# Swapping side chains on a minibinder for a bacterial methyltransferase

Our target was a bacterial methylated-DNA--protein-cysteine methyltransferase.

Target sequence: MKTKKTDVFSHVGSIYSSPLGDIRLVADAEALTGLWFIGQKYEGGTVDLEAVRYESNAVLLQARRWLDAYFAGENPSLDGLPLHLQGSLFRKTVWKLLCSIPYGEVRTYQSLALAAAKLLGKERMAAQAVGNAIGHNPISIIIPCHRVVGTTGFLTGYAGGLEKKKWLLAHEGVTIDGSDKIRLQR

Starting binder: SFDIEELFAELKPAGRAEFLREARRIMERHRRAREASGHSASAEEREEAEEELRNEIMEAAFDLLLQQ

Structure prediction before any mutation:
């Protein structure tokens, strides 16, 4: 028999209608804990989606306003929208590195792996481990894992699918050719 | 791929003990999840689960390196 998952903060959620389909937003009383395209890989993360109550709170309203601005073509600030990231210390480290990638720019998996290695006091890091952490990003768009590409500029994967990744990058002004490749800037 | 033995060798003794405890927890959780779904899981689903297990164990080692 499964017992109800209990933590300090109960989770609330809402569904946001976007140009890319429906987005599930999840928050506790203080912070956004999740943002997933419905049906994306790893939707829900560590949150028990069956226990989520679908009702509004201040955090969900802030997240919805952020998304409104983003999809309107703005680069909204995260000021006033706190995040509670649930995951291993390694995953949270990688997700914080993603947050440093500016709107309309891209980075390679290898460059992020080198940044993570530096934090561990190492000269190198397996790009696979970094890629796996990126794929488990619990807050799509806001933590900009769509801004990470392969070493030669190929769009290699996205938990929401490559069509959504292409759309997000084009929305931010990144040029993508017909082979799903971008020109890496120097 | 990155060598877990190399990462383990870089942990201090307390970190090694903690890693072994955490790896056992991860493996047991994975075993139980596989049993709950598992006799009907496709080969692809089993392969993805094994990759996830390996990644979680690797991440446990990285977590401990980040803490020391």
């Amino acid at each position: 028999m499964k017992t109800k998952k209990t933590d300090v903060f109960s989770h609330v959620g809402s569904i946001y209608s976007s140009p890319l389909g429906d987005i599930r937003l999840v928050a506790d009383a203080e912070a956004l804990t999740g943002l997933w395209f419905i049906g994306q890989k790893y939707e829900g993360g560590t949150v028990d989606l069956e226990a989520v109550r679908y009702e509004s709170n201040a955090v969900l309203l802030q997240a919805r306003r952020w998304l409104d601005a983003y999809f309107a073509g703005e680069n909204p600030s995260l000021d006033g929208l706190p995040l509670h990231l649930q995951g291993s210390l390694f995953r949270k480290t990688v997700w914080k590195l993603l947050c440093s990638i500016p709107y309309g720019e891209v980075r390679t998996y290898q460059s992020l792996a080198l940044a993570a290695a530096k934090l561990l006091g190492k000269e190198r890091m397996a790009a696979q481990a970094v890629g796996n952490a990126i794929g488990h990003n619990p807050i799509s768009i806001i933590i900009p894992c769509h801004r990470v590409v392969g070493t030669t500029g190929f769009l290699t994967g996205y938990a929401g699918g490559l069509e959504k990744k292409k759309w997000l990058l084009a929305h931010e002004g990144v040029t993508i050719d017909g082979s799903d490749k971008i020109r890496l800037q120097r | 791929s990155f060598d877990i033995e190399e990462l383990f060798a870089e942990l201090k003794p307390a970190g090694r003990a903690e890693f072994l405890r955490e790896a056992r927890r991860i493996m047991e959780r994975h075993r139980r999840a596989r049993e709950a779904s598992g006799h009907s899981a496709s080969a692809e689903e089993r392969e993805e689960a094994e990759e996830e297990l390996r990644n979680e164990i690797m991440e446990a080692a990285f977590d401990l390196l980040l803490q020391q």

Every structure and effect on binding here was computed, so take them as informed guesses, not measurements.

## 1. D3E+D63E

We began with two aspartates on the binder. Asp3, in the opening loop, had no lasting contact. Asp63, on helix 3, lay against the target's Ser88 and Leu89 and hydrogen-bonded to the backbone of Leu89 and Phe90.

With D3E+D63E in place, predicted binding deteriorated sharply. No reliable complex emerged, and we kept the starting design as the running best. Asp63 had more to lose, but this mutant could not separate the two swaps.

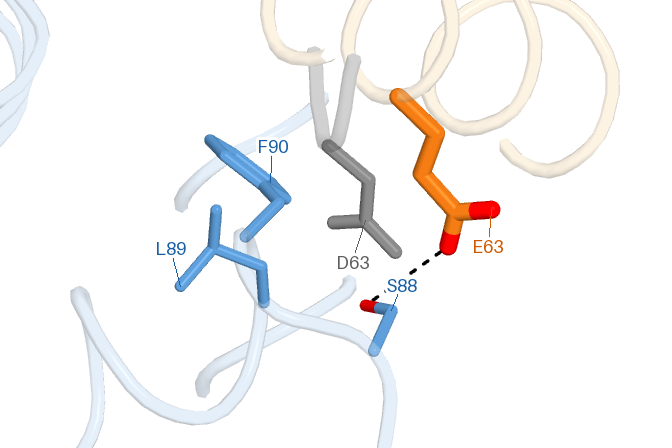
D63E beside the target's Ser88, Leu89 and Phe90, with the old side chain in gray, the new one in orange and target residues in blue. Only one of the repeated predictions is pictured each time, with dashes for its possible hydrogen bonds; the discussion ignores those that don't recur across predictions.

## 2. D63E

Next came D63E alone, at the binder aspartate that held the backbone of the target's Leu89 and Phe90.

With this swap, the binder was expected to bind far less tightly, so we dropped it. Its position on the target was again uncertain. Glutamate has the same charge and one more methylene, which in this arrangement probably carried the carboxylate past its backbone partners.

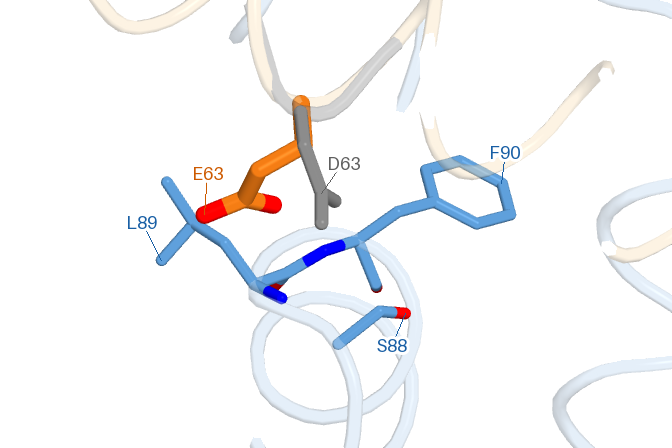
D63E near the target's Ser88, Leu89 and Phe90, with the mutant laid onto the earlier design's pose.

## 3. E52D

E52D shortened an acid on the binder's helix 3. Glu52 formed a salt bridge with the target's Arg91 and a hydrogen bond with His136.

Predicted affinity fell steeply, and the running best stood. There was no trustworthy structure to inspect, but aspartate may have been too short to reach those particular partners.

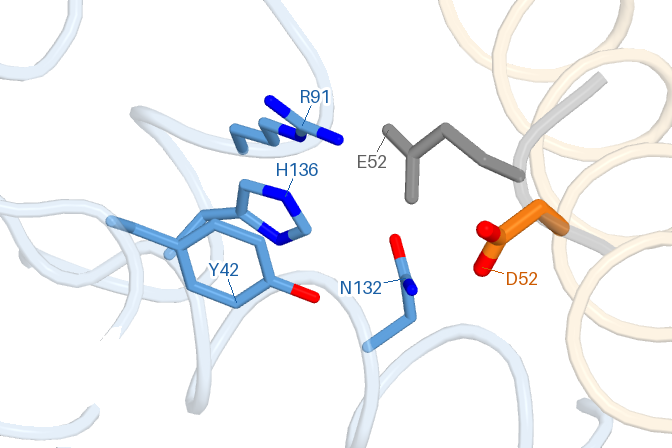
E52D with the target's Tyr42, Arg91, Asn132 and His136.

## 4. M58V

The binder's Met58, also on helix 3, only grazed the target's Ala129. This mutant made it valine.

Relative to the running best, modelled binding weakened, and we kept methionine. The mutant had no dependable placement. So light a contact hardly explains the loss, though valine is shorter, and its branching near the backbone suits a helix less well.

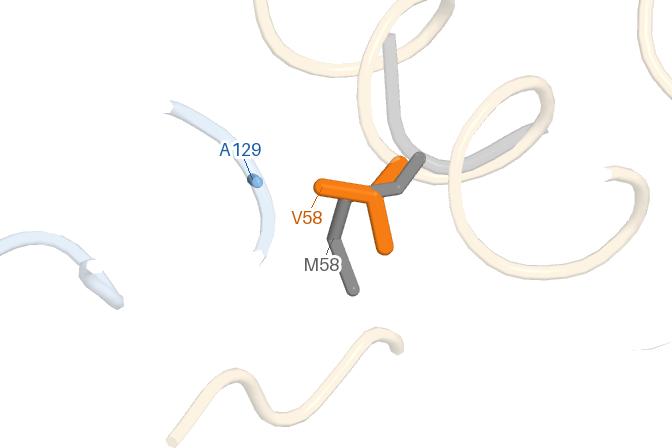
M58V next to the target's Ala129.

## 5. N55G+F62Q

Here two swaps came together on the binder's helix 3. Asn55 rested on the target's Asn132 and hydrogen-bonded to it, while Phe62 nestled against the target's Phe90, Leu120 and Met125.

With N55G+F62Q, the binder was expected to bind more tightly, and this became the running best. Gly55 just brushed the target's Gln128, Ala129 and Asn132. Gln62 lay against the target's Phe90, Met125 and Ala129, and added a hydrogen bond to the backbone of Ala126.

Now look at the neighbors. The binder's Met58 settled onto the target's Gln128 and Ala129. The binder's Glu52 left Arg91 and His136 for a salt bridge with the target's Lys41, and its Glu10 lost a bridge to the target's Lys122. Perhaps glycine made room for the helix to reseat while glutamine anchored it, but we could not credit either swap alone.

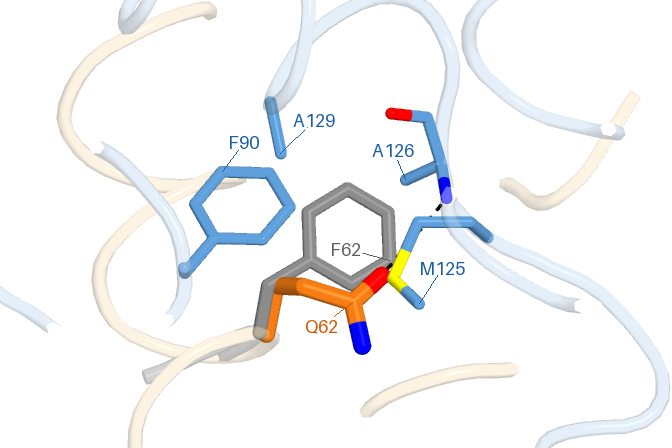
F62Q among the target's Phe90, Met125, Ala126 and Ala129, with the old binder laid onto the new pose.

## 6. L66H

Near the end of helix 3, the binder's Leu66 sat against the target's Phe90, Leu120 and Lys122. We tried histidine there.

Predicted affinity dropped a long way, so leucine stayed. The complex could not be modelled with confidence. Those neighbors offer a largely greasy surface, counting the lysine's carbon chain, and a rigid, polar ring was probably a poor match.

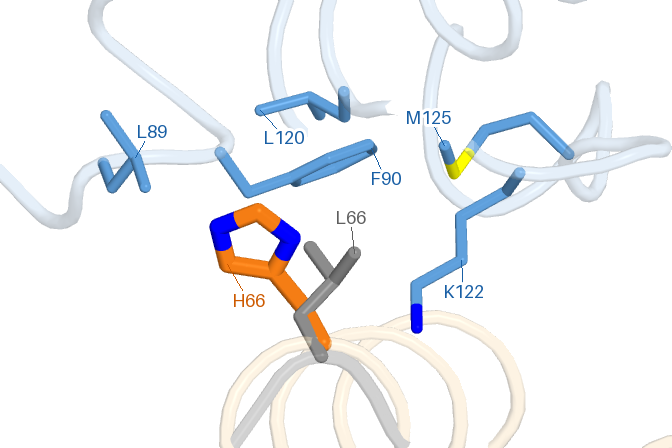
L66H near the target's Phe90, Leu120 and Lys122, with the mutant laid onto the earlier design's pose.

## 7. M58Q

We returned to the binder's Met58, now pressed against the target's Gln128 and Ala129, with a swap to glutamine.

Against the running best, computed binding deteriorated badly, and we set the swap aside. No clear binding arrangement appeared. Glutamine has roughly methionine's length but is polar, whereas valine had been nonpolar but short. The position seemed to need both reach and hydrophobicity.

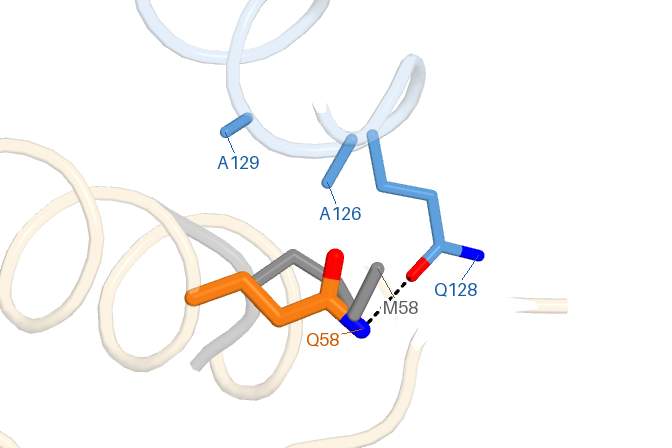
M58Q beside the target's Ala126, Gln128 and Ala129.

## 8. F2V+L66Q

This mutant changed both ends of the binder. Phe2 lay along the target's loop of Arg124, Met125 and Ala126, and Leu66 covered the target's Phe90, Leu120 and Lys122.

With F2V+L66Q, the binder was expected to bind much more weakly, and neither swap was kept. Its placement was unreliable. A polar residue at 66 was a natural suspect after the histidine result, but the small valine could also have cost contact.

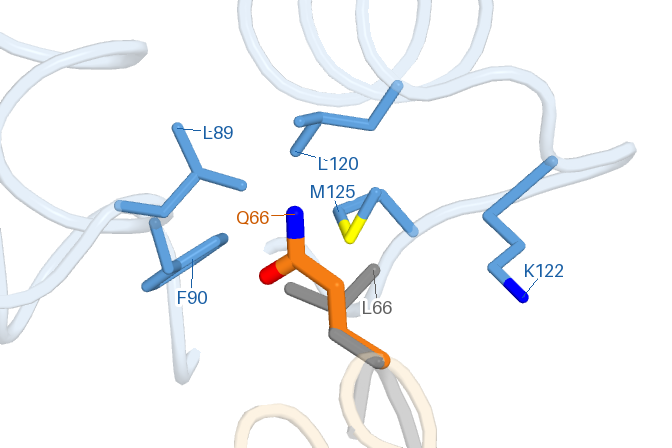
L66Q near the target's Phe90, Leu120 and Lys122, with the mutant laid onto the earlier design's pose.

## 9. E52V

By now the binder's Glu52 was paired with the target's Lys41. E52V removed its charge.

Predicted affinity went down, and the running best was unchanged. Val52 made only glancing contact with the target's Lys41, Tyr42 and Asn132. The likely cost was the salt bridge, with little packing to compensate.

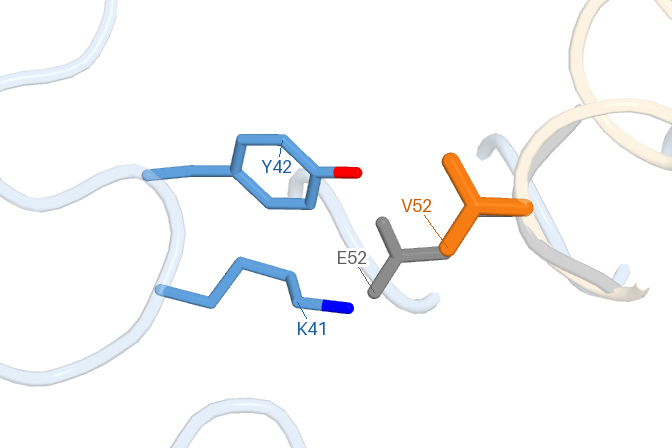
E52V facing the target's Lys41 and Tyr42.

## 10. E56Y

One helical turn along, the binder's Glu56 scarcely met the target's Asn132. This swap put in tyrosine.

Compared with the running best, predicted binding was about unchanged, so we did not take it forward. Tyr56 leaned on the target's His136 and hydrogen-bonded to it, and the binder's Glu52 gained a hydrogen bond to the target's Tyr42. Why no benefit? Possibly these bonds merely replaced ones made with water.

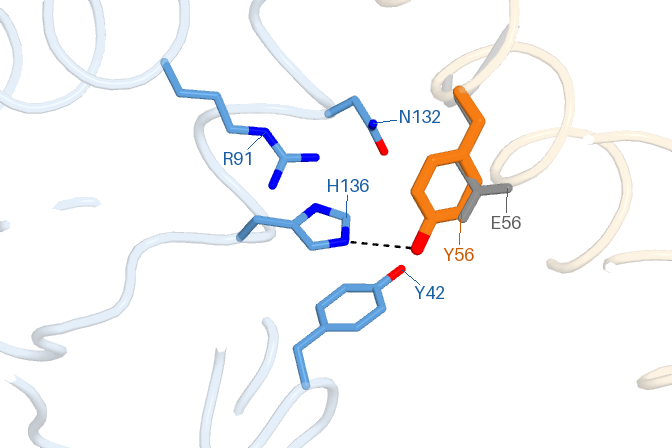
E56Y with the target's Tyr42, Arg91, Asn132 and His136.

## 11. Q62E

The binder's Gln62 was tucked against the target's Phe90, Met125 and Ala129, with a hydrogen bond to the backbone of Ala126. Q62E turned its amide into an acid.

With Q62E, the binder was expected to bind far less tightly, and glutamine stayed. We had no convincing complex. Glutamate has nearly the same shape, but it could not donate a hydrogen bond to a backbone carbonyl, and it probably put a charge among nonpolar neighbors.

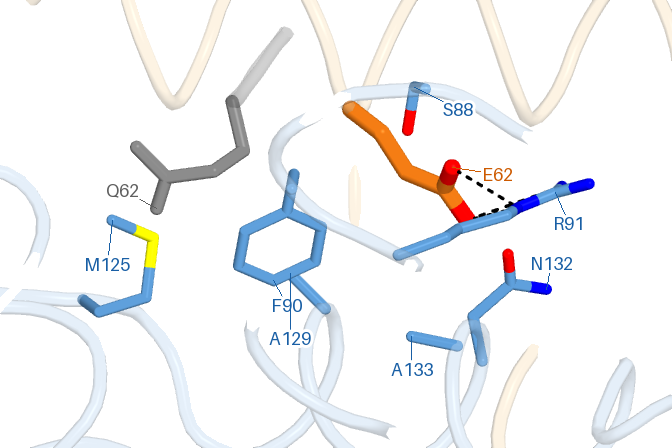
Q62E amid target residues including Phe90, Met125 and Ala129.

## 12. R54K

Arg54, on the binder's helix 3, only skimmed the target's Gln128. Lysine preserved its positive charge.

Predicted affinity for R54K plunged, and we kept arginine. The mutant found no well-defined position on the target. The contacts did not explain a loss this large.

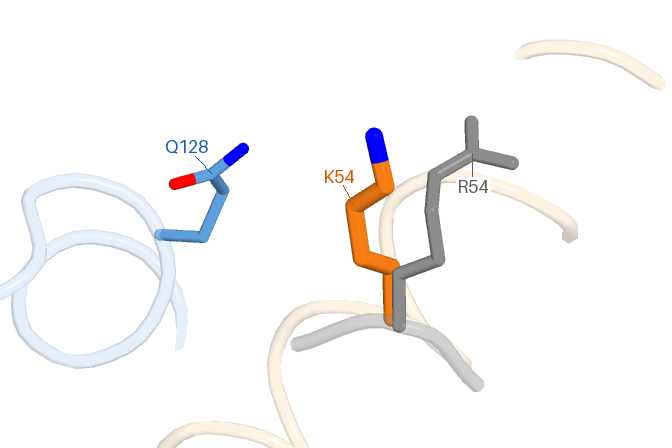
R54K near the target's Gln128.

## 13. F2R

We went back to the binder's Phe2, on the target's Arg124, Met125 and Ala126, and tried arginine.

Modelled binding held roughly level with the running best, which we retained. Arg2 lay against the same residues, even though this put its positive charge close to the target's Arg124. An aromatic ring was apparently unnecessary, perhaps because arginine's long chain could cover similar ground.

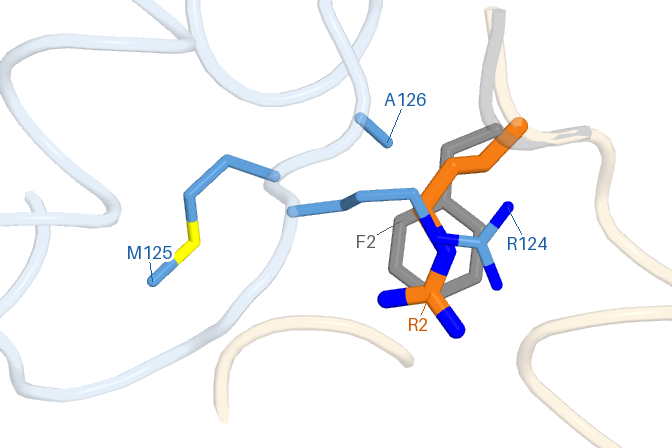
F2R along the target's Arg124, Met125 and Ala126.

## 14. E6W+L66Q

Glu6, on the binder's helix 1, formed a salt bridge with the target's Arg124. Its swap to tryptophan came with glutamine in place of Leu66, the binder residue on the target's Phe90, Leu120 and Lys122.

With E6W+L66Q, we expected a much looser hold on the target, and both swaps were discarded. No credible structure resulted. Every mutant with a polar residue at 66 had fared badly, but L66Q was never tested alone, and losing the salt bridge may also have mattered.

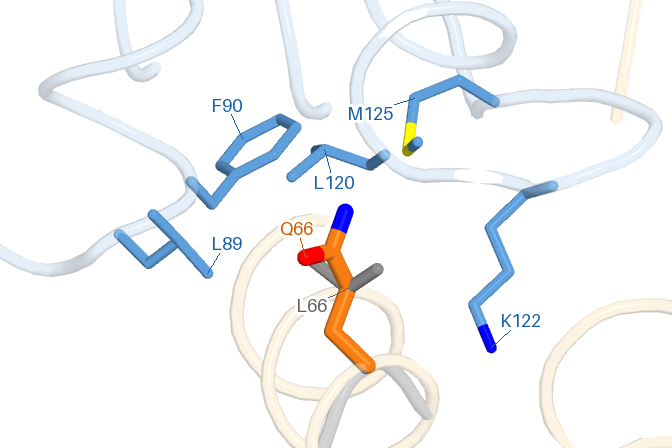
L66Q beside the target's Phe90, Leu120 and Lys122, with the mutant laid onto the earlier design's pose.

## 15. E52D

E52D came up again, this time with the binder's Glu52 bridging to the target's Lys41.

Predicted affinity went up, and this mutant became the running best. Asp52 kept the salt bridge, and the binder's Glu59 gained contact with the target's Ala133. Recall that this swap had been very costly in the starting design, where the partners were the target's Arg91 and His136. With Lys41 as the partner, the shorter acid presumably sufficed and may have let the helix sit closer.

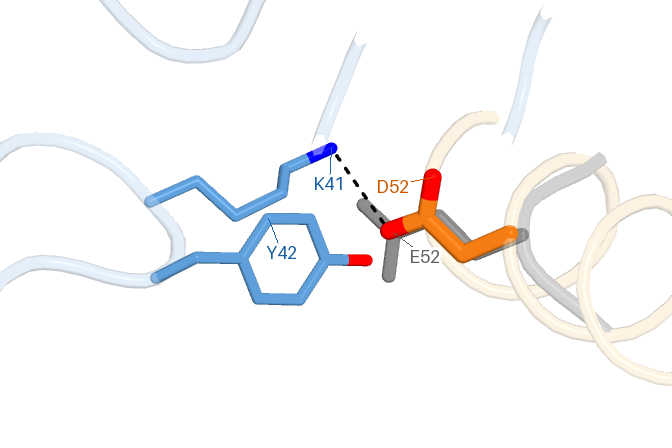
E52D facing the target's Lys41 and Tyr42.

## 16. D63E

We also revisited D63E. At this stage the binder's Asp63 no longer held the target's backbone and only brushed Ser88 and Phe90.

Relative to the running best, predicted binding improved, and we carried the swap forward. Glu63 hydrogen-bonded to the target's Ser88 and rested against Phe90. The extra methylene, which had probably spoiled a close fit in the starting design, now seemed to span a gap.

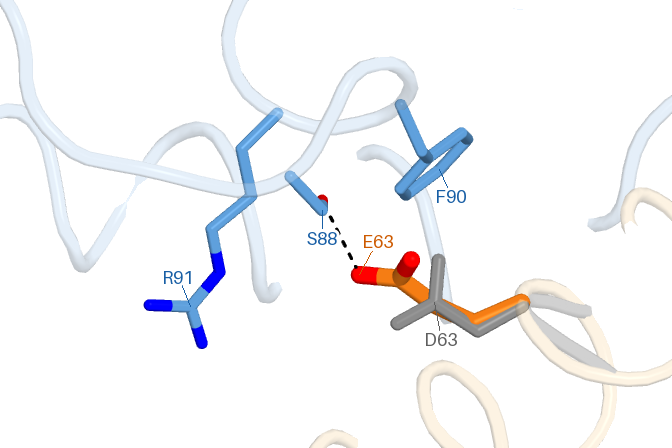
D63E with the target's Ser88, Phe90 and Arg91.

## 17. S1N

Ser1, at the binder's very tip, made no persistent contact with the target. This mutant had asparagine instead.

With S1N, the binder was expected to bind about as tightly, and serine stayed. Asn1 lightly touched the target's Gln110, Arg124 and Ala127, while the binder's Leu66 lost contact with the target's Met125. A chain end is often mobile, so such faint contacts probably counted for little.

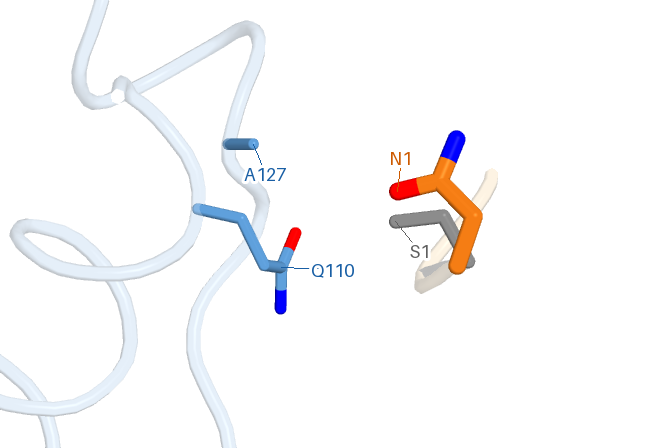
S1N near the target's Gln110 and Ala127.

## 18. F8W+E56D

Phe8, on the binder's helix 1, had no regular contact with the target. Its Glu56 just grazed the target's Tyr42, Asn132 and His136.

Predicted affinity for F8W+E56D stayed about the same, and neither swap was adopted. Trp8 likewise made no lasting contact. The binder's Asp56 and the backbone of its Gly55 both hydrogen-bonded to the target's Asn132, while its Asp52 lost packing against the target's Lys41. The gains and the loss may have cancelled.

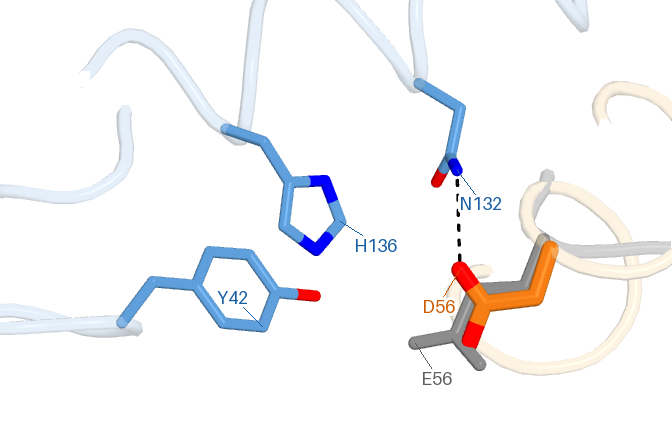
E56D with the target's Tyr42, Asn132 and His136.

## What the predictions favored

The best design overall carried E52D+N55G+F62Q+D63E. It was predicted to bind far better than the starting design, with a confidently modelled interface.

Final binder: SFDIEELFAELKPAGRAEFLREARRIMERHRRAREASGHSASAEEREEAEEDLRGEIMEAAQELLLQQ

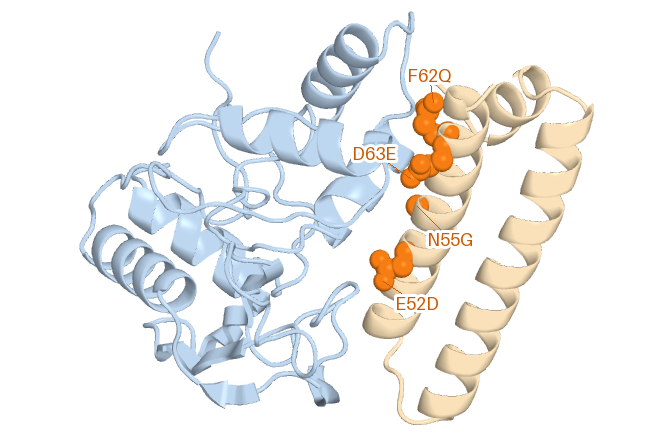
The whole final complex, with the target in pale blue, the binder in pale orange and the side chains that differ from the start as orange spheres.

So what did this target want? Helix 3 carried most of the interface. The predictions favored a long, nonpolar methionine at binder position 58, against the target's Gln128 and Ala129, and leucine at 66, against the target's Phe90, Leu120, Lys122 and Met125. Between them, they favored a neutral glutamine at 62, able to pack while bonding to the backbone of the target's Ala126. It arrived with glycine at 55, and their contributions were never separated.

Around that center, the models placed acids opposite the target's positive charges. The binder's Glu48 and Asp52 paired with Lys41, its Glu6 and Glu10 with Arg124, and its Glu59 with Arg91. Glu59 also hydrogen-bonded to the target's Asn132, though it was never varied, and the binder's Glu63 reached the target's Ser88. Position 2 accepted phenylalanine or arginine along the target's loop, and the swaps tried at 1, 8 and 56 made little predicted difference.

The predictions argued against a polar residue at 66, a short or polar one at 58, an acid at 62, losing the charge at 52 and, for unclear reasons, lysine at 54. Above all, they favored matching an acid's length to the current pose: aspartate at 52 and glutamate at 63 were both strongly disfavored in the starting design, and both preferred once the contacts around them had shifted.